Client: The target is NADH dehydrogenase subunit E from Alphaproteobacteria: MRVILSFVLSLGLGASGGVASASAGSLAQEADINQGLFYMAVADEIRKRCGDISPRVFTALAYMRALKDEAQSRGYTEDEIEAYISDKDEKRKIRGRSDDYIRSQGAMPNDEPSLCDLGRAEIAKQSPIGKFLKAK

The starting nanobody is: QVQLVESGGGLVQPGGSLRLSCAASGFSNSPDFQTWVRQAPGKGPEWIAVIDPDGRQYRTDSTKGRFTISRDNAKNTLYLQMTSLKPEDTALYYCAKTAGPLFPLQYRGPGTQVTVSS

Predicted starting complex, target first:
Amino acid sequence: MRVILSFVLSLGLGASGGVASASAGSLAQEADINQGLFYMAVADEIRKRCGDISPRVFTALAYMRALKDEAQSRGYTEDEIEAYISDKDEKRKIRGRSDDYIRSQGAMPNDEPSLCDLGRAEIAKQSPIGKFLKAK
Amino acid sequence: QVQLVESGGGLVQPGGSLRLSCAASGFSNSPDFQTWVRQAPGKGPEWIAVIDPDGRQYRTDSTKGRFTISRDNAKNTLYLQMTSLKPEDTALYYCAKTAGPLFPLQYRGPGTQVTVSS
Repeated sequence: MRVILSFVLSLGLGASGGVASASAGSLAQEADINQGLFYMAVADEIRKRCGDISPRVFTALAYMRALKDEAQSRGYTEDEIEAYISDKDEKRKIRGRSDDYIRSQGAMPNDEPSLCDLGRAEIAKQSPIGKFLKAK
Repeated sequence: QVQLVESGGGLVQPGGSLRLSCAASGFSNSPDFQTWVRQAPGKGPEWIAVIDPDGRQYRTDSTKGRFTISRDNAKNTLYLQMTSLKPEDTALYYCAKTAGPLFPLQYRGPGTQVTVSS
């Protein structure tokens, strides 16, 4: 390894090194977008199981539209966004994160009484999850 | 592949009624949300009615109960029954489909114009 080549490569890396974002980002790395998907997934699980809680469906649809618009503003195409959201591995990760959150709150996935209690708690504290829900 | 085509719009007087239809090809009873959306000139889109995968119906408060969503799975057709129409209901009405809250809206039709005027 010649010192001159190493020096030239260091300058080249500084000017054209690709470390500065030569690669497009991925939706999996967009923490705030995935956080929004996570909130919706928890709210969806609660409304599916708890008959005493109604979803705020129009709020949820507008929120998903806003997440999609944000992804598009970052350069993701409609096809990339759809492929990501439909991907079985990514859905499994979001569902796993949703189940972990439910358990961390003292509830059980797929258990109506504890999910109803969780839903009421999220509504009462006006959390990012609770904003998609209302008590009947 | 799902294709959606709306019909039943037109010019109607205040207080009138219309029934909009949305014919779907490739439609299935898989867990999908089916929606009616309207867009007035110079305004953003407004979701006005939704049927969830379990068949539950939701309506926006802005229409004050005057609009009812329904579907006929045998005909692969979504309906919007509109009554007591007002000038502020003038808009392009289109149906749309989404797989659920984790999926973006995948399909929408070109829409049908509703104009409420004397």

Consultant: Every structure and outcome here is computed, and none comes from measurement.

Client: Numbering each chain sequentially, what do binder mutations Y58V in CDR2 and L102F and P104S in CDR3 do?

Consultant: Together they are expected to help, and they carry forward. In a shifted pose, position 102 trades target A41 for the hydrophobic L37, M40, I85 and I94, while S104 hydrogen-bonds to target E82. The smaller V58 keeps only target F58. No single mutation can take the credit.

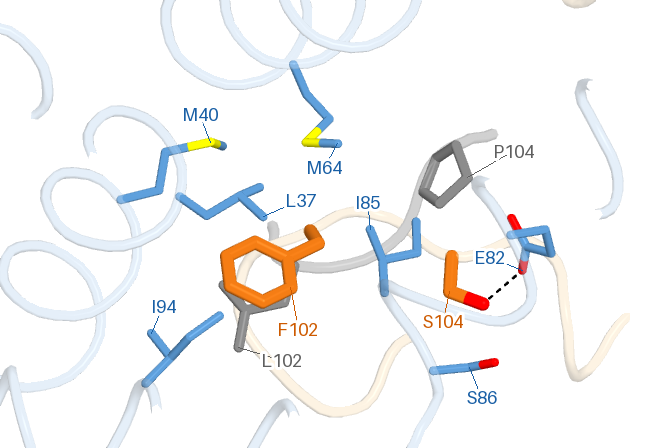
L102F and P104S near target L37, M40, E82 and I85, with old side chains gray, new ones orange and target residues blue. Only one of the repeated predictions is pictured each time, with dashes for its possible hydrogen bonds; only those that persist from model to model count as bonds in the text.

Client: What about adding G100D in CDR3?

Consultant: Predicted affinity is lower, so glycine stays. It only grazes target D44, whereas aspartate puts a negative charge beside that acid. Repulsion may explain why the pose shifts.

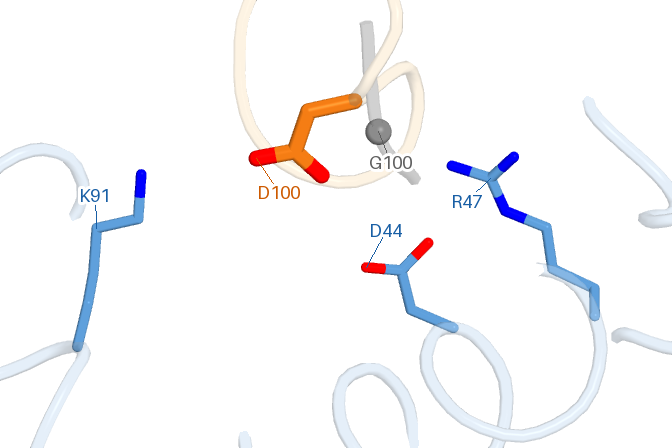
G100D near target D44, R47 and K91, with the old binder overlaid on the new pose.

Client: And D54Y in CDR2?

Consultant: It is expected to hurt badly and is dropped. Binder D54 has no stable contact to lose, and the candidate cannot be placed reliably on the target, so contacts offer no explanation.

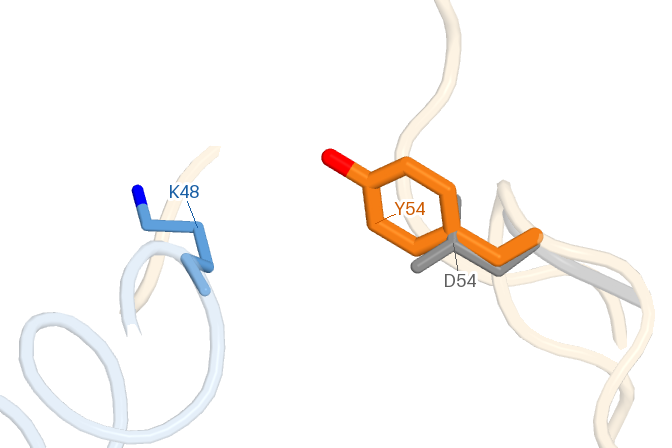
D54Y near target K48, with the candidate overlaid on the earlier pose.

Client: Suppose we combine the reversal V58Y with P101L in CDR3?

Consultant: Predicted affinity is much higher, making this the best design so far. Tyrosine regains target V57. Proline lay against target A41 and D44, while leucine spans A43, D44, P55 and A60. Fuller packing at either position could be responsible.

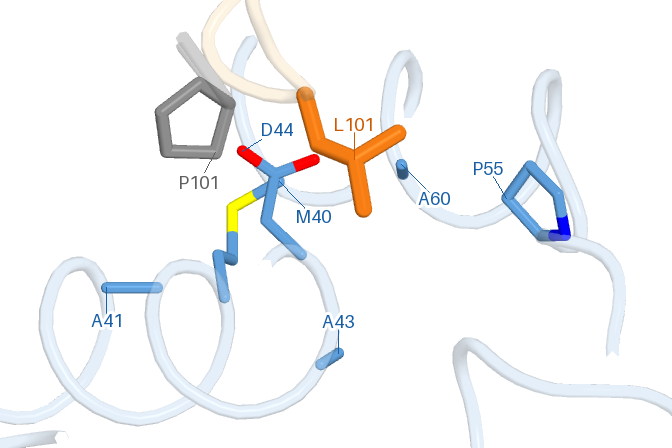
P101L among target A43, D44, P55 and A60.

Client: How does G100D fare on this background?

Consultant: Here it is expected to help, and it is kept. The aspartate now forms a salt bridge with target K91, and binder A99 and L101 gain backbone hydrogen bonds to target R47 and D44. The intervening mutations probably seat the loop differently, giving the same acid a positive partner.

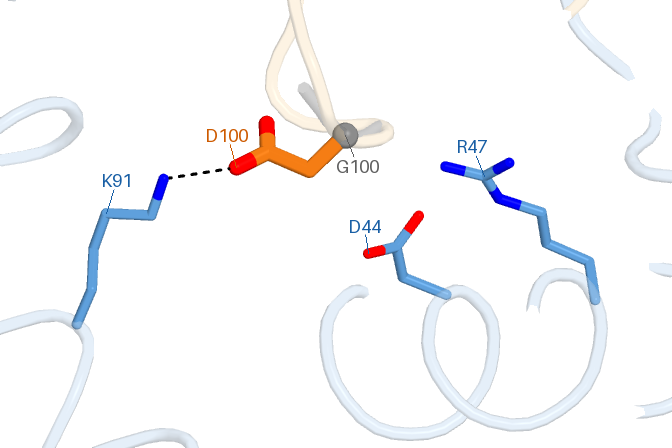
G100D with target D44, R47 and K91.

Client: What comes of L101N with Q106Y, both in CDR3?

Consultant: This candidate has much lower predicted affinity. Polar asparagine merely brushes target D44, giving up leucine's packing and backbone hydrogen bond. The pose shifts, and position 106 moves from target S86 to L61.

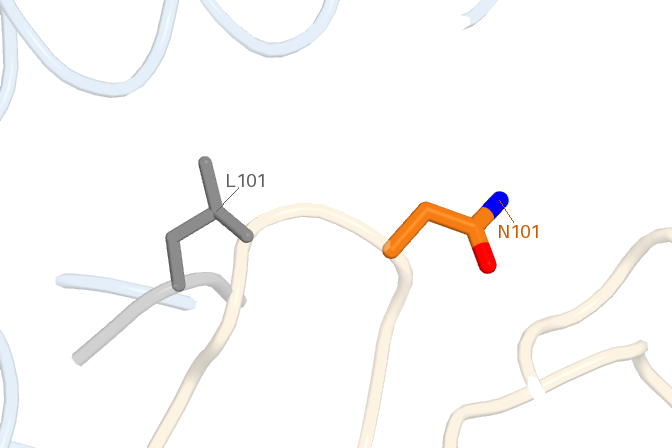
L101N, with the old binder overlaid on the new pose.

Client: And F33R in CDR1 with P53E in CDR2?

Consultant: The pair is expected to hurt greatly. E53 forms a salt bridge with target R47, which proline hardly reached. However, binder F33's packing against target R47 and P55 gives way to a positive charge beside R47, which may outweigh that bridge.

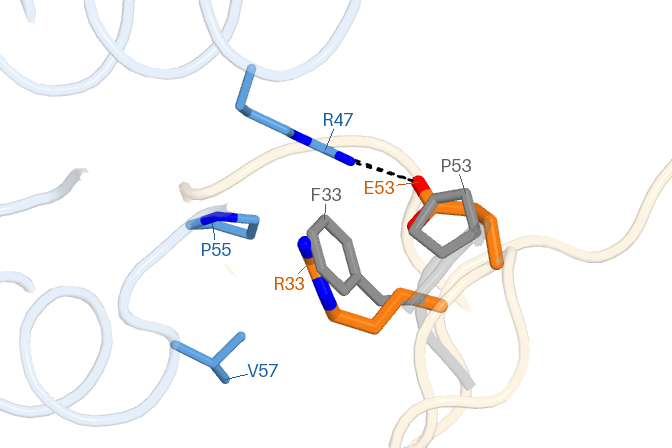
F33R and P53E near target R47, P55 and V57.

Client: How about Y58F with D100P?

Consultant: Predicted affinity falls steeply. Phenylalanine keeps tyrosine's contacts and adds target P55, so proline is the likelier cause. It cannot pair with target K91, and the neighbouring backbone hydrogen bonds to target R47 and D44 disappear too.

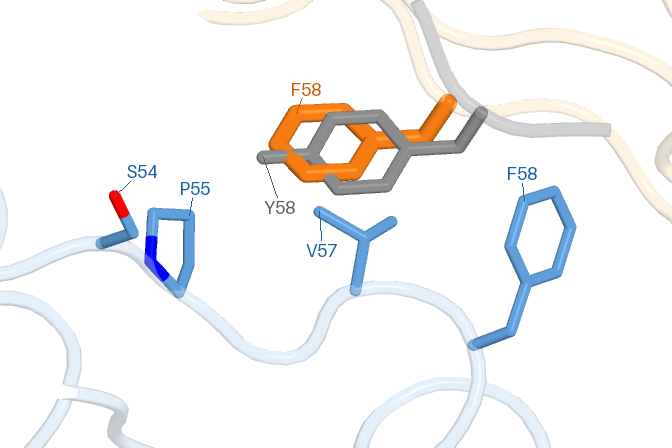
Y58F beside target P55, V57 and F58.

Client: What if CDR3 takes A99R, D100E and F103W?

Consultant: They are expected to hurt severely. R99 loses alanine's backbone bond to target R47. E100, though still acidic, loses the bridge to target K91. The bulkier W103 leaves target V57 and L61 for A41, K91 and I94. With the whole pose moving, blame is hard to assign.

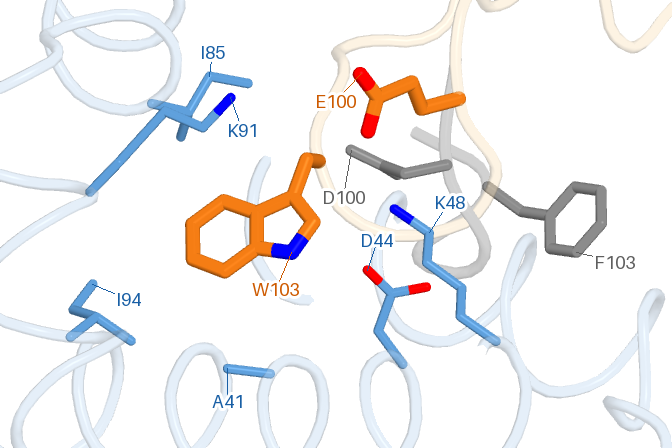
F103W and D100E near target A41, K48, K91 and I94, with the old binder overlaid on the new pose.

Client: And R59Y in CDR2 with D100I?

Consultant: Predicted affinity is far lower. Either residue at 59 only skims target F58. Uncharged isoleucine forfeits the bridge to target K91, and binder A99 loses its backbone bond, which suggests position 100 matters more.

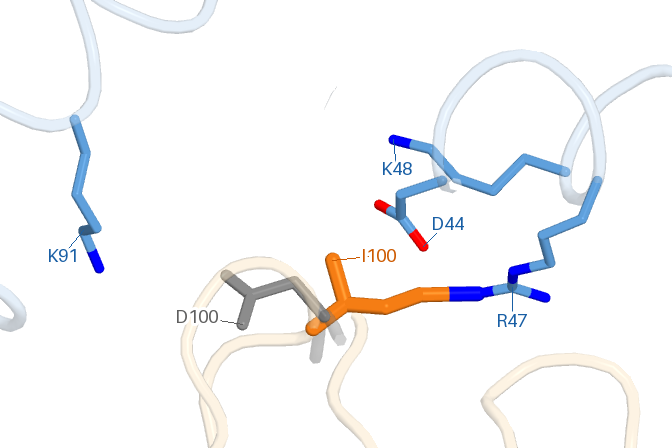
D100I near target D44, R47, K48 and K91.

Client: What does Q106T do alone?

Consultant: Predicted affinity is essentially unchanged, so glutamine stays. It rests against target S86, while threonine hydrogen-bonds to S86 and, through its backbone, to target E82. Such bonds may only repay the cost of displacing water.

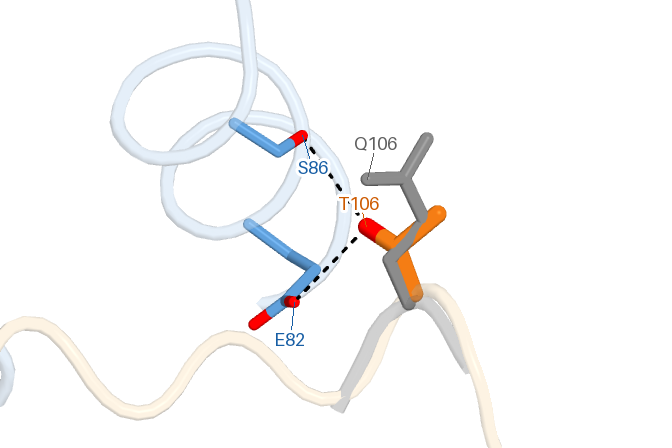
Q106T beside target E82 and S86.

Client: And D100N with Q106E?

Consultant: That combination is expected to hurt a great deal. Asparagine resembles aspartate without the charge, and it loses target K91 without finding another lasting partner. E106 leaves target S86 for a salt bridge with R65, in a shifted pose that costs binder F33 its packing.

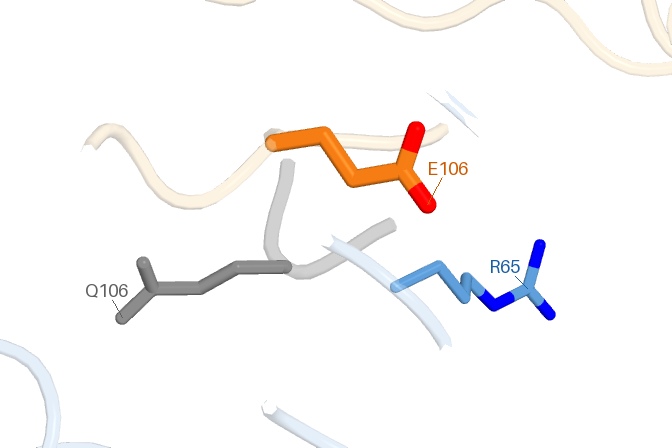
Q106E near target R65, with the old binder overlaid on the new pose.

Client: What happens with D54Y and A99E together?

Consultant: Predicted affinity is higher, and both join the best design so far. Position 54 exchanges a salt bridge with target K136, present in this background, for packing on target G51 and a hydrogen bond to K48's backbone. E99 keeps the backbone bond to target R47 and adds a bridge to K91. D54Y alone fared badly earlier, so either the new background suits it or A99E compensates.

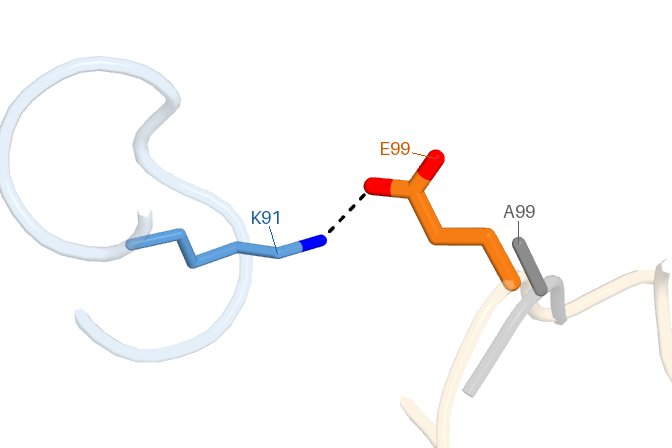
A99E beside target K91.

Client: How do L101W and L105H in CDR3 compare with that?

Consultant: They leave predicted affinity much lower. H105 retains leucine's backbone bond to target E82. Tryptophan adds contact with target R47 and A60 but loses the backbone bond to D44. Its bulk may drive the pose shift, in which binder F33 and Y54 lose interactions.

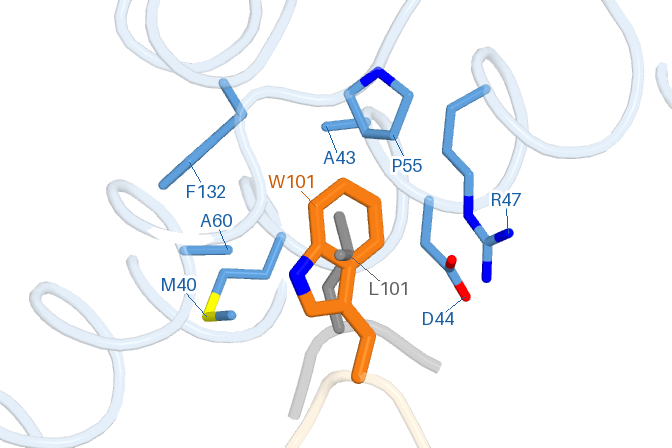
L101W among target A43, D44, R47, P55 and A60.

Client: What about R56Y and Y58L in CDR2, plus S104R?

Consultant: These are expected to hurt heavily. Y56 loses arginine's hold on target G51 and S54, and L58 keeps only target V57. R104 trades serine's hydrogen bond to target E82 for one to I85's backbone and brings positive charge near target K91, whose bridge to binder D100 breaks.

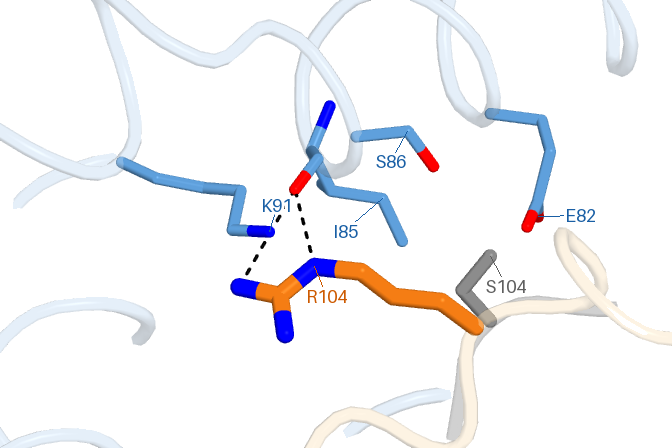
S104R near target E82, I85, S86 and K91.

Client: And F33L with Q34M in CDR1?

Consultant: Predicted affinity stays about level, and neither is adopted. Leucine loses target P55 but still lies against R47, which may be enough. Neither residue at 34 makes a lasting contact.

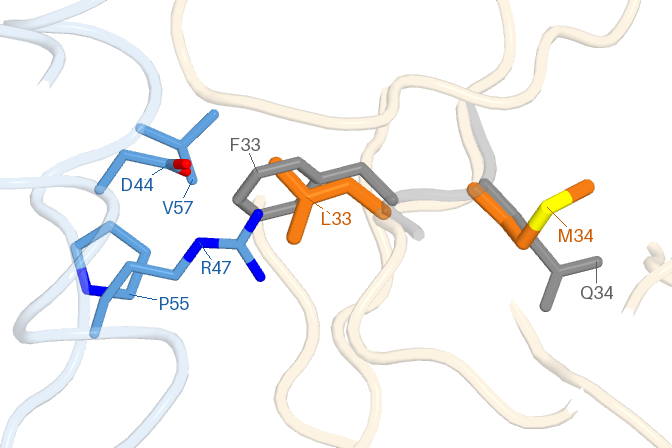
F33L and Q34M with target D44, R47, P55 and V57.

Client: Which design is best overall?

Consultant: The one carrying D54Y, A99E, G100D, P101L, L102F and P104S, with a confidently modelled interface and much higher predicted affinity than the start: QVQLVESGGGLVQPGGSLRLSCAASGFSNSPDFQTWVRQAPGKGPEWIAVIDPYGRQYRTDSTKGRFTISRDNAKNTLYLQMTSLKPEDTALYYCAKTEDLFFSLQYRGPGTQVTVSS

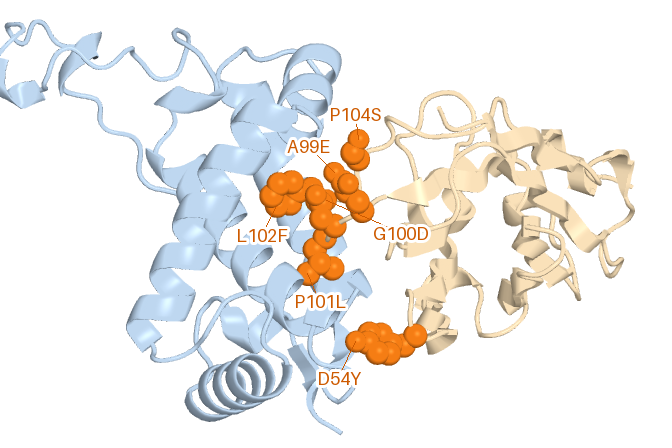
The whole final complex, with the target pale blue, the binder pale orange and side chains that differ from the start as orange spheres.

Client: So what does this target want from a binder?

Consultant: The predictions favor a CDR3 that combines hydrophobic packing with well-placed acids. Binder L101 fits against target A43, D44 and P55, binder F102 against target L37, M40, M64 and I85, and binder F103 against target V57 and L61. Acids at 99 and 100 pair with target K91, and a small hydroxyl side chain at 104 bonds to target E82.

Outside that loop, they favor an aromatic residue at 58 against target P55, V57 and F58, and phenylalanine or leucine at 33 against target R47. Binder Y54 and R56 supply hydrogen bonds to the target backbone. Most of these preferences are inferred from combined mutations.

They disfavor like charges beside target D44, R47 or K91, and candidates with asparagine or tryptophan at 101. Once D100 reaches target K91, every candidate replacing it has far lower predicted affinity, though each carries other mutations too. That same aspartate is expected to hurt before Y58 and L101 are in place, so a rejected mutation can merit another look when its surroundings change.